Design review of a nanobody against a phosphotransferase

This site on an Actinomycetes phosphotransferase posed a mixed chemical problem. Its helices and loops set alanine, leucine and tryptophan beside charged side chains and exposed backbone, so a binder had to cover nonpolar surface without leaving polar groups buried and unpaired.

Target sequence: MPATLGDASASAGRAGAALGLSSAQRSRFHEIIEGYFRAAPMVEQVVDHGDLALMSALWDGEVVALLDFEFAVLGPVEIDLCRLVYEACVSEEGTYVDSEAGAAAVEIAARHMDPTHGRALIRGAAVLDQLRDFDIWLTQGGGEDWNPGRLLTDLIDDEGGYLAPLLG

Starting nanobody sequence: EVQLVESGGGLVQAGGSLRLSCAASGFTDGILAWYWYRQAPGKEREWVAAIFRAGIINYADSVKGRFTISRDNSKNTVYLQMNSLKPEDTAVYYCNVETYSGGYYYGDYWGQGTQVTVSS

Co-folded model of the target and the binder:
């Protein structure tokens, strides 16, 4: 995910142009990103995995190791919390899933989010995470069968996409 | 040495047309996207149009239906055809190119700009 406001803003501009976003949507996009970078230094910094998924965990009746730390970052815990919700609430095809795993992920995220800054942080972290995936999609030629842009567009809309239960 | 050179600006009456060109040279990295931006006096620079290597083309709402972005890869040149011009289109128009080179490195290059003035 982008590490600085400047890099994040460049990624957002690129995504906004590629998705054909309106001026209002582009302004909202930048507001969410700026909100993240304003809030991030105000909370405890942790080592986030940065790409948390089931494939990143070794299991023997309990978690015995985490793997694939190539995206590890120092920052708000919301970086990993937004990935937990994403993995549980969004299918491999990019559709929203209403499941017990999704409800549990939302409850865990709500419990561990910062009480003051958590909404801005988790929304911003999710946007930055989806910007990384969108940039990968663009550099690989932009396949037509999967459109990562819908998730990103939904995150910046009023309801907040797959984060809606946490933002309301 | 990377260079972007815009041309084709000028003075035109409302309702008229202009075609802007941006010739690119000296790039060693892959070009991801070409953009046109514009900046009117006293205003912030605003995005106008984009064409991506992947073939994606999009426009700002204010210019949709009137402006067309295109490219000629043999000349390493991007064009902006501007039709039905309005006084509100008066601005300095900038060519912008983004590159990438694997490992998530992105380069960002700007031309010097070309003035477009639309008189009523």
């Amino acid at each position: 995910m982008p590490a600085t406001l400047g890099d994040a803003s460049a990624s957002a501009g690129r995504a906004g142009a590629a998705l054909g976003l309106s001026s209002a949507q582009r302004s909202r996009f930048h507001e969410i990103i700026e909100g993240y970078f304003r809030a991030a230094p105000m909370v405890e910094q942790v080592v986030d995995h940065g790409d948390l998924a089931l494939m990143s965990a070794l299991w023997d009746g309990e978690v015995v190791a985490l793997l694939d730390f190539e995206f590890a970052v120092l920052g708000p815990v919301e970086i990993d919390l937004c990935r937990l919700v994403y993995e549980a609430c969004v299918s491999e095809e990019g559709t929203y899933v209403d499941s017990e795993a999704g409800a549990a992920a939302v409850e865990i995220a709500a419990r561990h989010m910062d009480p003051t800054h958590g909404r801005a942080l988790i929304r911003g972290a999710a946007v930055l995470d989806q910007l990384r995936d969108f940039d990968i999609w663009l550099t690989q030629g932009g396949g037509e069968d999967w459109n990562p842009g819908r998730l990103l567009t939904d995150l910046i809309d009023d309801e907040g996409g797959y984060l809606a239960p946490l933002l309301g | 040495e990377v260079q972007l050179v815009e041309s084709g600006g000028g003075l035109v009456q409302a309702g008229g047309s202009l075609r802007l060109s941006c010739a690119a040279s000296g790039f060693t990295d892959g070009i991801l996207a070409w953009y046109w931006y514009r900046q009117a006096p006293g205003k912030e620079r605003e995005w106008v149009a984009a064409i991506f290597r992947a073939g994606i083309i999009n426009y700002a709402d204010s210019v949709k239906g009137r402006f067309t972005i295109s490219r000629d890869n043999s000349k390493n040149t991007v064009y902006l055809q501007m039709n039905s011009l309005k006084p509100e289109d008066t601005a300095v128009y900038y060519c912008n190119v983004e590159t990438y080179s694997g490992g998530y490195y992105y380069g960002d290059y700007w031309g010097q700009g070309t003035q477009v003035t639309v008189s009523s």

All structures and binding effects here were computed rather than measured. Numbering runs sequentially along each chain, without an antibody scheme, and every swap was in the binder.

In the starting design, CDR2 spanned both sides of the site, touching target residues from R14 to G20 and from W137 to G141. CDR3 met target R14, D135 and T139, with its E98 forming a salt bridge to R14. CDR1 and framework W47 added further packing.

1. After F52L and Y100H, predicted binding was greatly reduced from the starting design. In CDR2, F52 had rested against target R14, A17, A18 and L138, while Y100 in CDR3 had touched target T139. The variant could not be placed reliably on the target, and neither swap could be blamed alone.

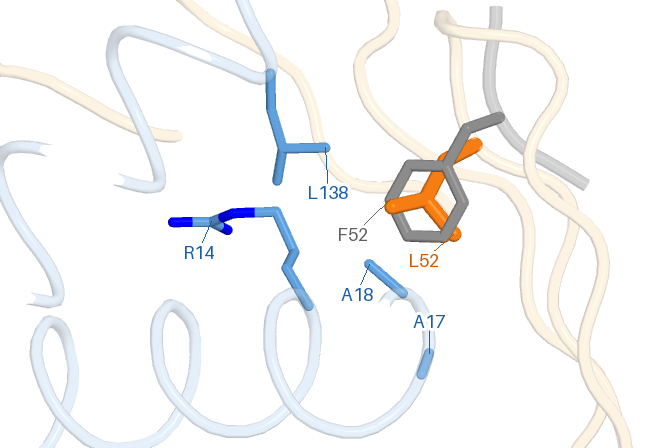
F52L, with the old side chain gray, the new one orange and target R14, A17, A18 and L138 blue. Here and below, any dashes link polar atoms that lie close in one sampled model; the description keeps to bonds found in a majority of the models.

2. Together, F52Y and R53K in CDR2 were predicted to weaken binding sharply. Tyrosine added a hydroxyl to a ring in largely nonpolar surroundings, and lysine replaced an arginine that had hydrogen-bonded to the backbone of target T139. Either could have been costly, but no dependable pose emerged to show how.

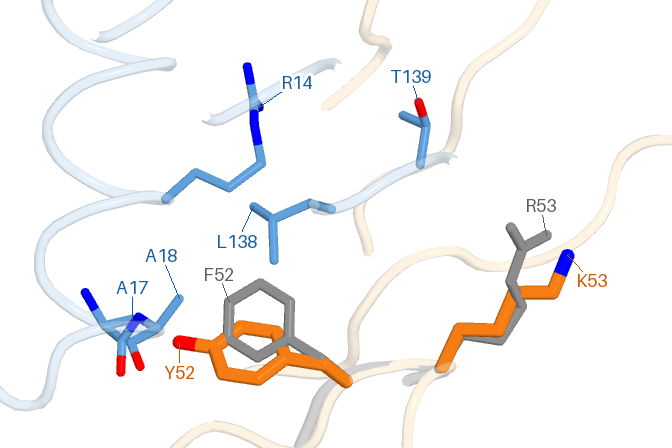
F52Y and R53K overlaid on the earlier pose, with target R14, A17, A18, L138 and T139.

3. Y106F in CDR3 gave a better predicted binder and became the running best. The ring kept its contacts with target R14, D135 and T139, and binder Y104 gained packing against D135. The hydroxyl was apparently dispensable, and removing it may have let the loop settle closer.

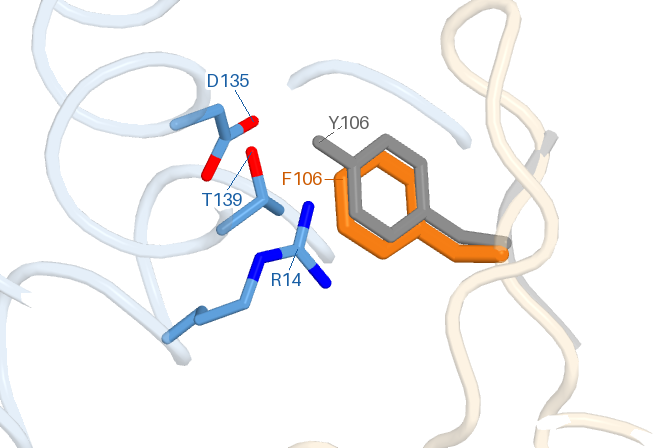
Y106F beside target R14, D135 and T139.

4. Given Y35W and Y104N, the variant was expected to fall far short of the running best. In CDR1, W35 kept the contact with target A17 and reached R14, while binder N58 gained packing on A17. In CDR3, N104 lost the tyrosine's hydrogen bond and packing with target D135. That loss or crowding by tryptophan may have outweighed the added contacts.

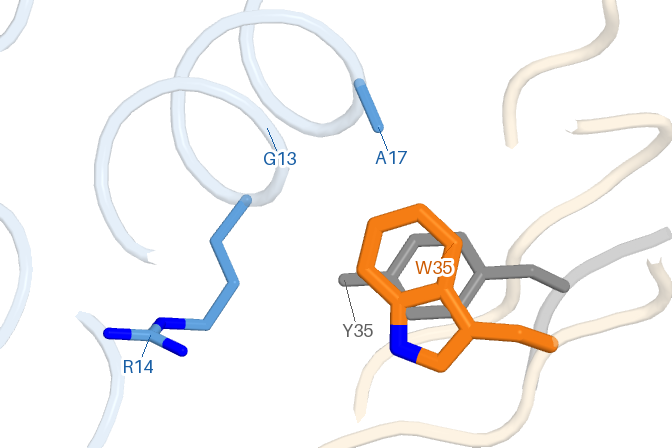
Y35W beside target G13, R14 and A17.

5. The computed verdict on N58D with Y100W was strongly destabilizing for binding, with no reliable pose. N58 in CDR2 had hydrogen-bonded to the backbone of target A17 and A18 and touched G20. Charged aspartate cannot donate such bonds, a plausible cost, though the larger ring at binder position 100 may also have fitted poorly against target T139.

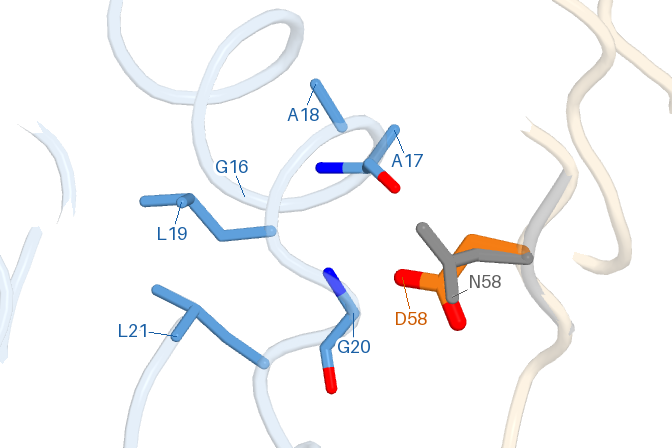
N58D overlaid on the earlier pose, with target G16 through L21.

6. The A54G variant was predicted to roughly keep the affinity of the running best and was not carried forward. This CDR2 alanine had leaned on target G141, which glycine only grazed. The methyl group seemed to contribute little.

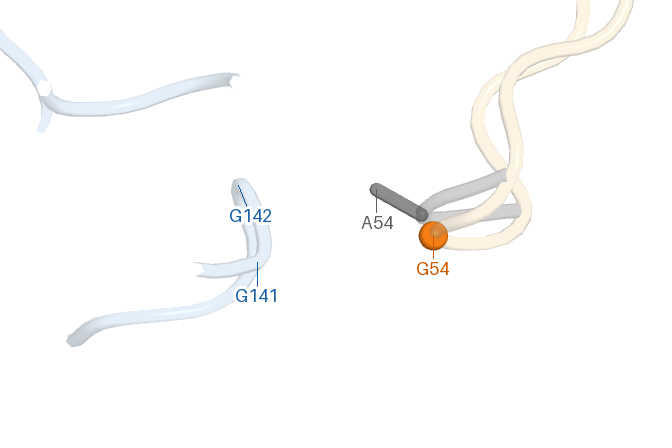
A54G beside target G141 and G142.

7. Modelled binding fell steeply after I56R and F106M. I56 in CDR2 had lain against target A18 and W137, and F106 against target R14, D135 and T139. With no credible complex to inspect, both a charge on nonpolar surface and the loss of a flat ring remained possible causes.

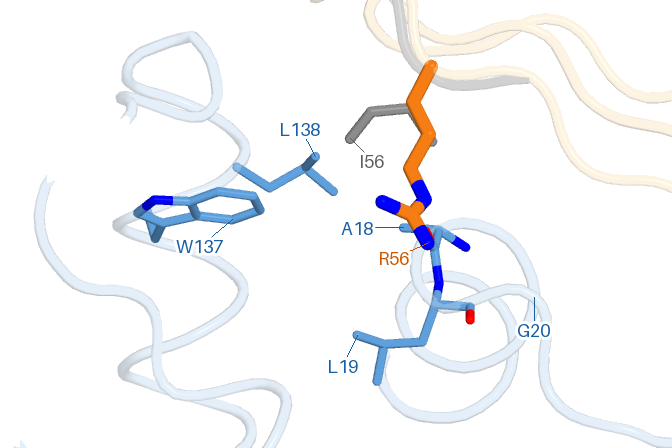
I56R overlaid on the earlier pose, with target A18, L19, G20, W137 and L138.

8. A54F with I56L was predicted to leave binding about unchanged, so the running best stood. F54 reached beyond target G141 to L138 and G142. However, L56 kept only target A18, losing W137, and binder F52 lost target R14. Gains and losses may have cancelled.

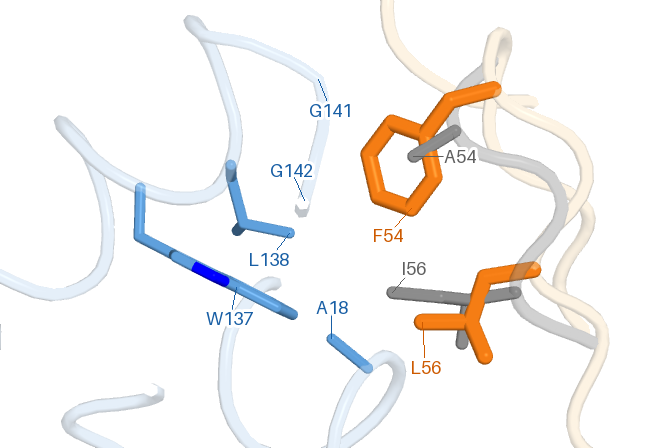
A54F and I56L beside target A18, W137, L138, G141 and G142.

9. A54I with Y104L made a better predicted binder, and both swaps joined Y106F in the running best. I54 added target W137 and L138 to the G141 contact. L104 gave up the hydrogen bond to target D135 but lay against both D135 and I136. Broader nonpolar packing probably helped, although this variant did not separate the swaps.

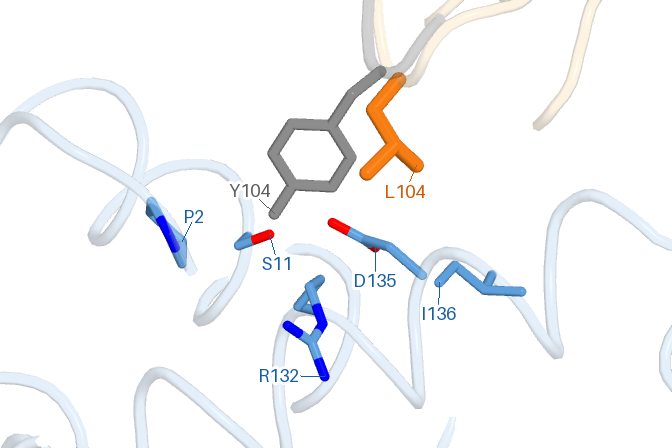
Y104L with target residues including R132, D135 and I136.

10. With F52M and I56W, the variant was expected to bind far less well than the running best, and its placement was uncertain. Flexible methionine replaced the ring bridging target A17, A18 and L138, while tryptophan may have been too bulky for isoleucine's place by target A18 and W137.

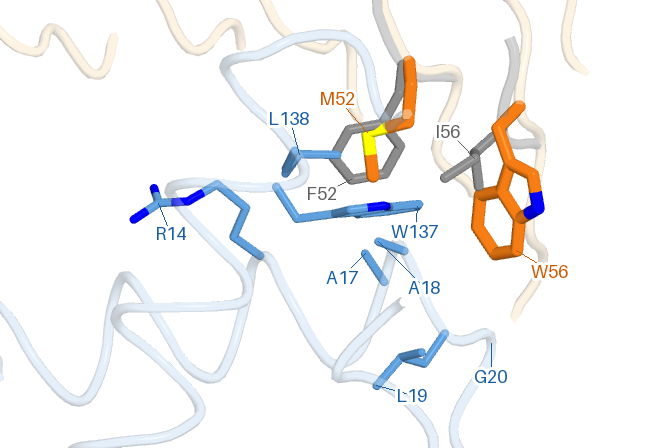
F52M and I56W overlaid on the earlier pose, with target residues including R14, A17, A18, W137 and L138.

11. Y100T with L104F was computed to destabilize binding. T100 still touched target T139, but F104 left target D135 and I136 and only brushed T139. Binder F106 lost its hold on target R14, D135 and T139. New hydrogen bonds from binder R53 and G103 to T139, and packing of binder Y105 on R14, apparently did not compensate for the disturbed CDR3.

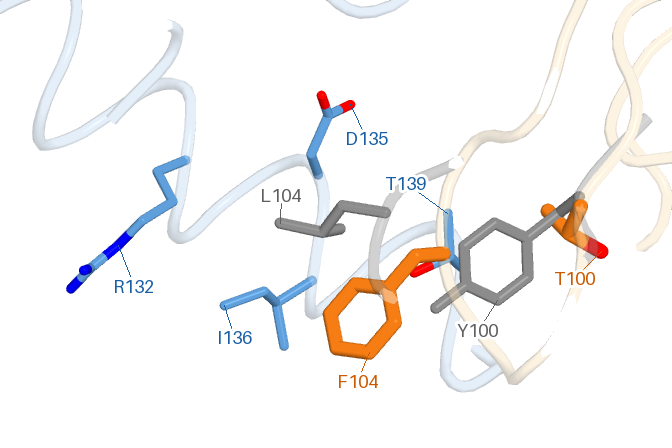
Y100T and L104F with target R132, D135, I136 and T139.

12. The F106D variant was predicted to lose much of its affinity. Aspartate held none of the ring's contacts, the pose shifted, and binder L104 came away from target D135 and I136. Lost packing and repulsion from D135 were likely causes, despite the positive target R14 nearby.

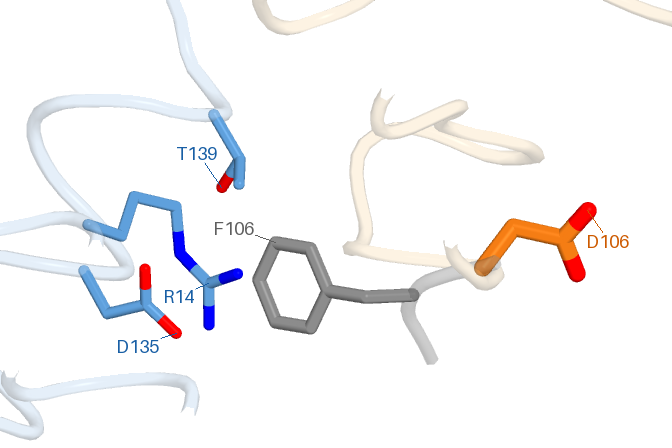
F106D with target R14, D135 and T139.

13. After F52W and Y100R, predicted binding was much reduced, and no trustworthy pose was found. The larger ring may have crowded F52's seat among target R14, A17, A18 and L138. Its effect could not be separated from that of replacing the tyrosine beside target T139 with a flexible, charged side chain.

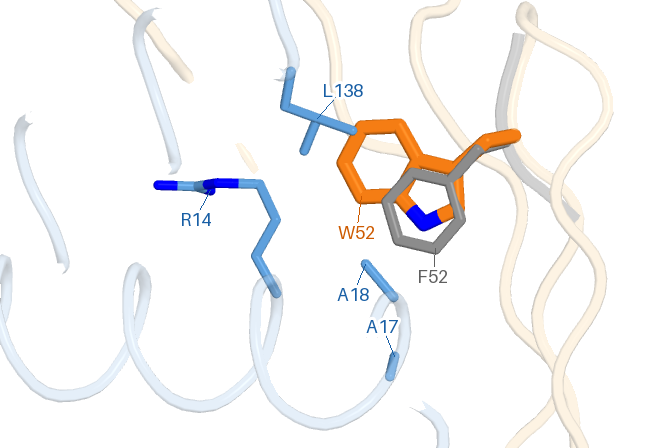
F52W overlaid on the earlier pose, with target R14, A17, A18 and L138.

14. F52W alone was predicted to weaken binding severely, again without a reliable pose. This swap therefore needed no help from Y100R to do harm. Being aromatic was not enough, which suggested that the space between the target helices was sized for phenylalanine.

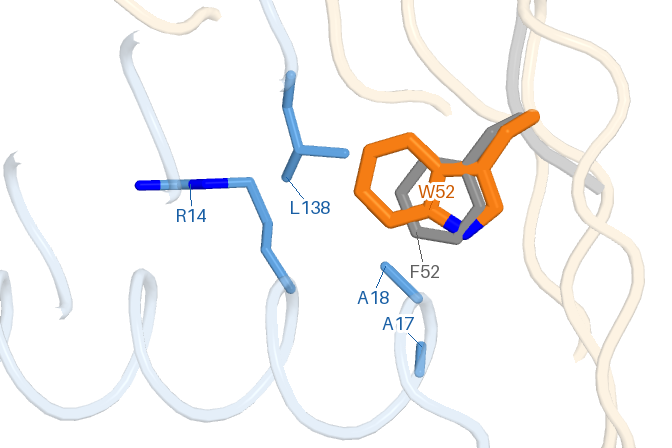
F52W with target R14, A17, A18 and L138.

15. I54E yielded a far worse predicted binder with no well-defined placement. Isoleucine had covered target W137, L138 and G141. A carboxylate there would probably have had to shed water without finding a positive partner.

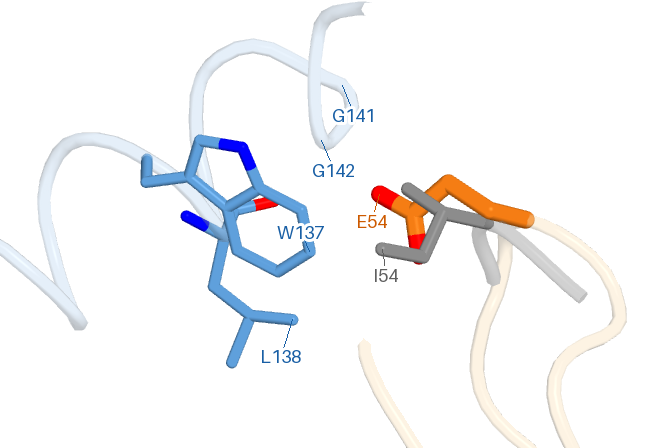
I54E overlaid on the earlier pose, with target W137, L138, G141 and G142.

16. Given L104S, the variant was expected to roughly equal the running best, and leucine was retained. Serine made no lasting target contact, so leucine's packing on target D135 and I136 appeared to be worth little. This pointed indirectly to A54I as the more useful swap in variant 9.

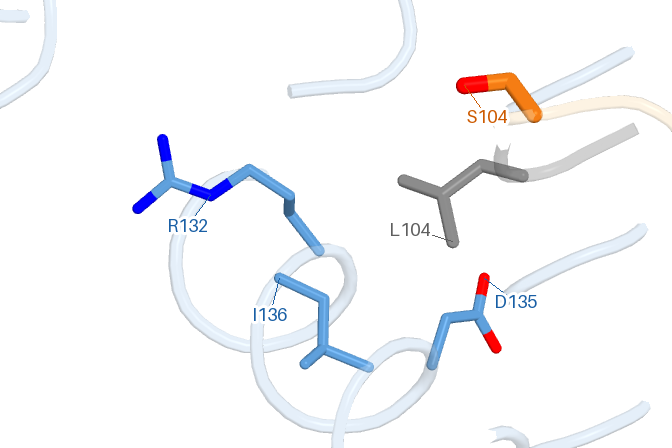
L104S with target R132, D135 and I136.

17. F52V was computed to be strongly destabilizing for binding. Valine kept target A17, A18 and L138 but missed R14, and binder I56 lost target W137. Binder L32 picked up R14, and binder R53 hydrogen-bonded to the backbone of target L138 and T139, but these seemed a poor substitute for the ring's reach.

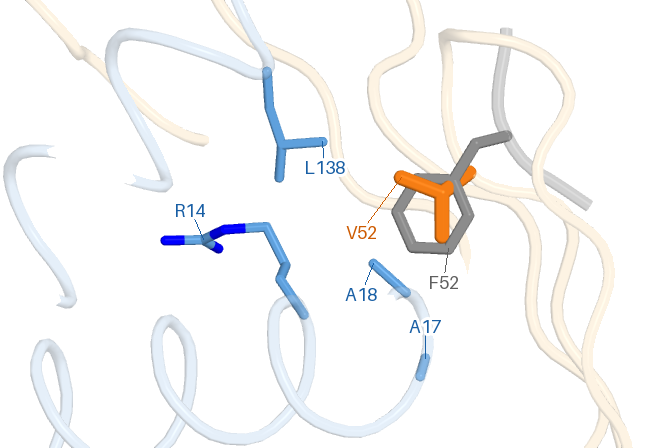
F52V beside target R14, A17, A18 and L138.

The best design overall was variant 9, carrying A54I, Y104L and Y106F. It was predicted to bind far better than the start, through a confidently modelled interface.

Final nanobody sequence: EVQLVESGGGLVQAGGSLRLSCAASGFTDGILAWYWYRQAPGKEREWVAAIFRIGIINYADSVKGRFTISRDNSKNTVYLQMNSLKPEDTAVYYCNVETYSGGLYFGDYWGQGTQVTVSS

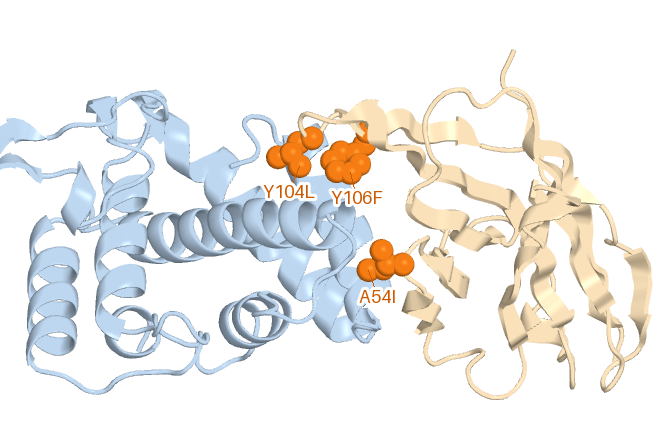
The final complex, with the target pale blue, the binder pale orange and the side chains changed from the start as orange spheres.

The predictions favored a nonpolar core built on binder F52, which bridged target R14, A17, A18 and L138. They also favored phenylalanine at binder position 106, against target R14, D135 and T139, and isoleucines at 54 and 56 around target W137. Binder N58 supplied backbone hydrogen bonds and Y100 covered target T139, though neither was swapped alone. The contacts of binder L32, W47 and E98 persisted but went untested, and position 104 accepted either leucine or serine.

The predictions disfavored every replacement tried for F52, larger or smaller, and acidic side chains at binder positions 54 and 106. Paired swaps also cast doubt on charge or bulk at 56, aspartate at 58 and tryptophan at 35. Extra contacts elsewhere did not rescue predicted binding once either phenylalanine had lost its place.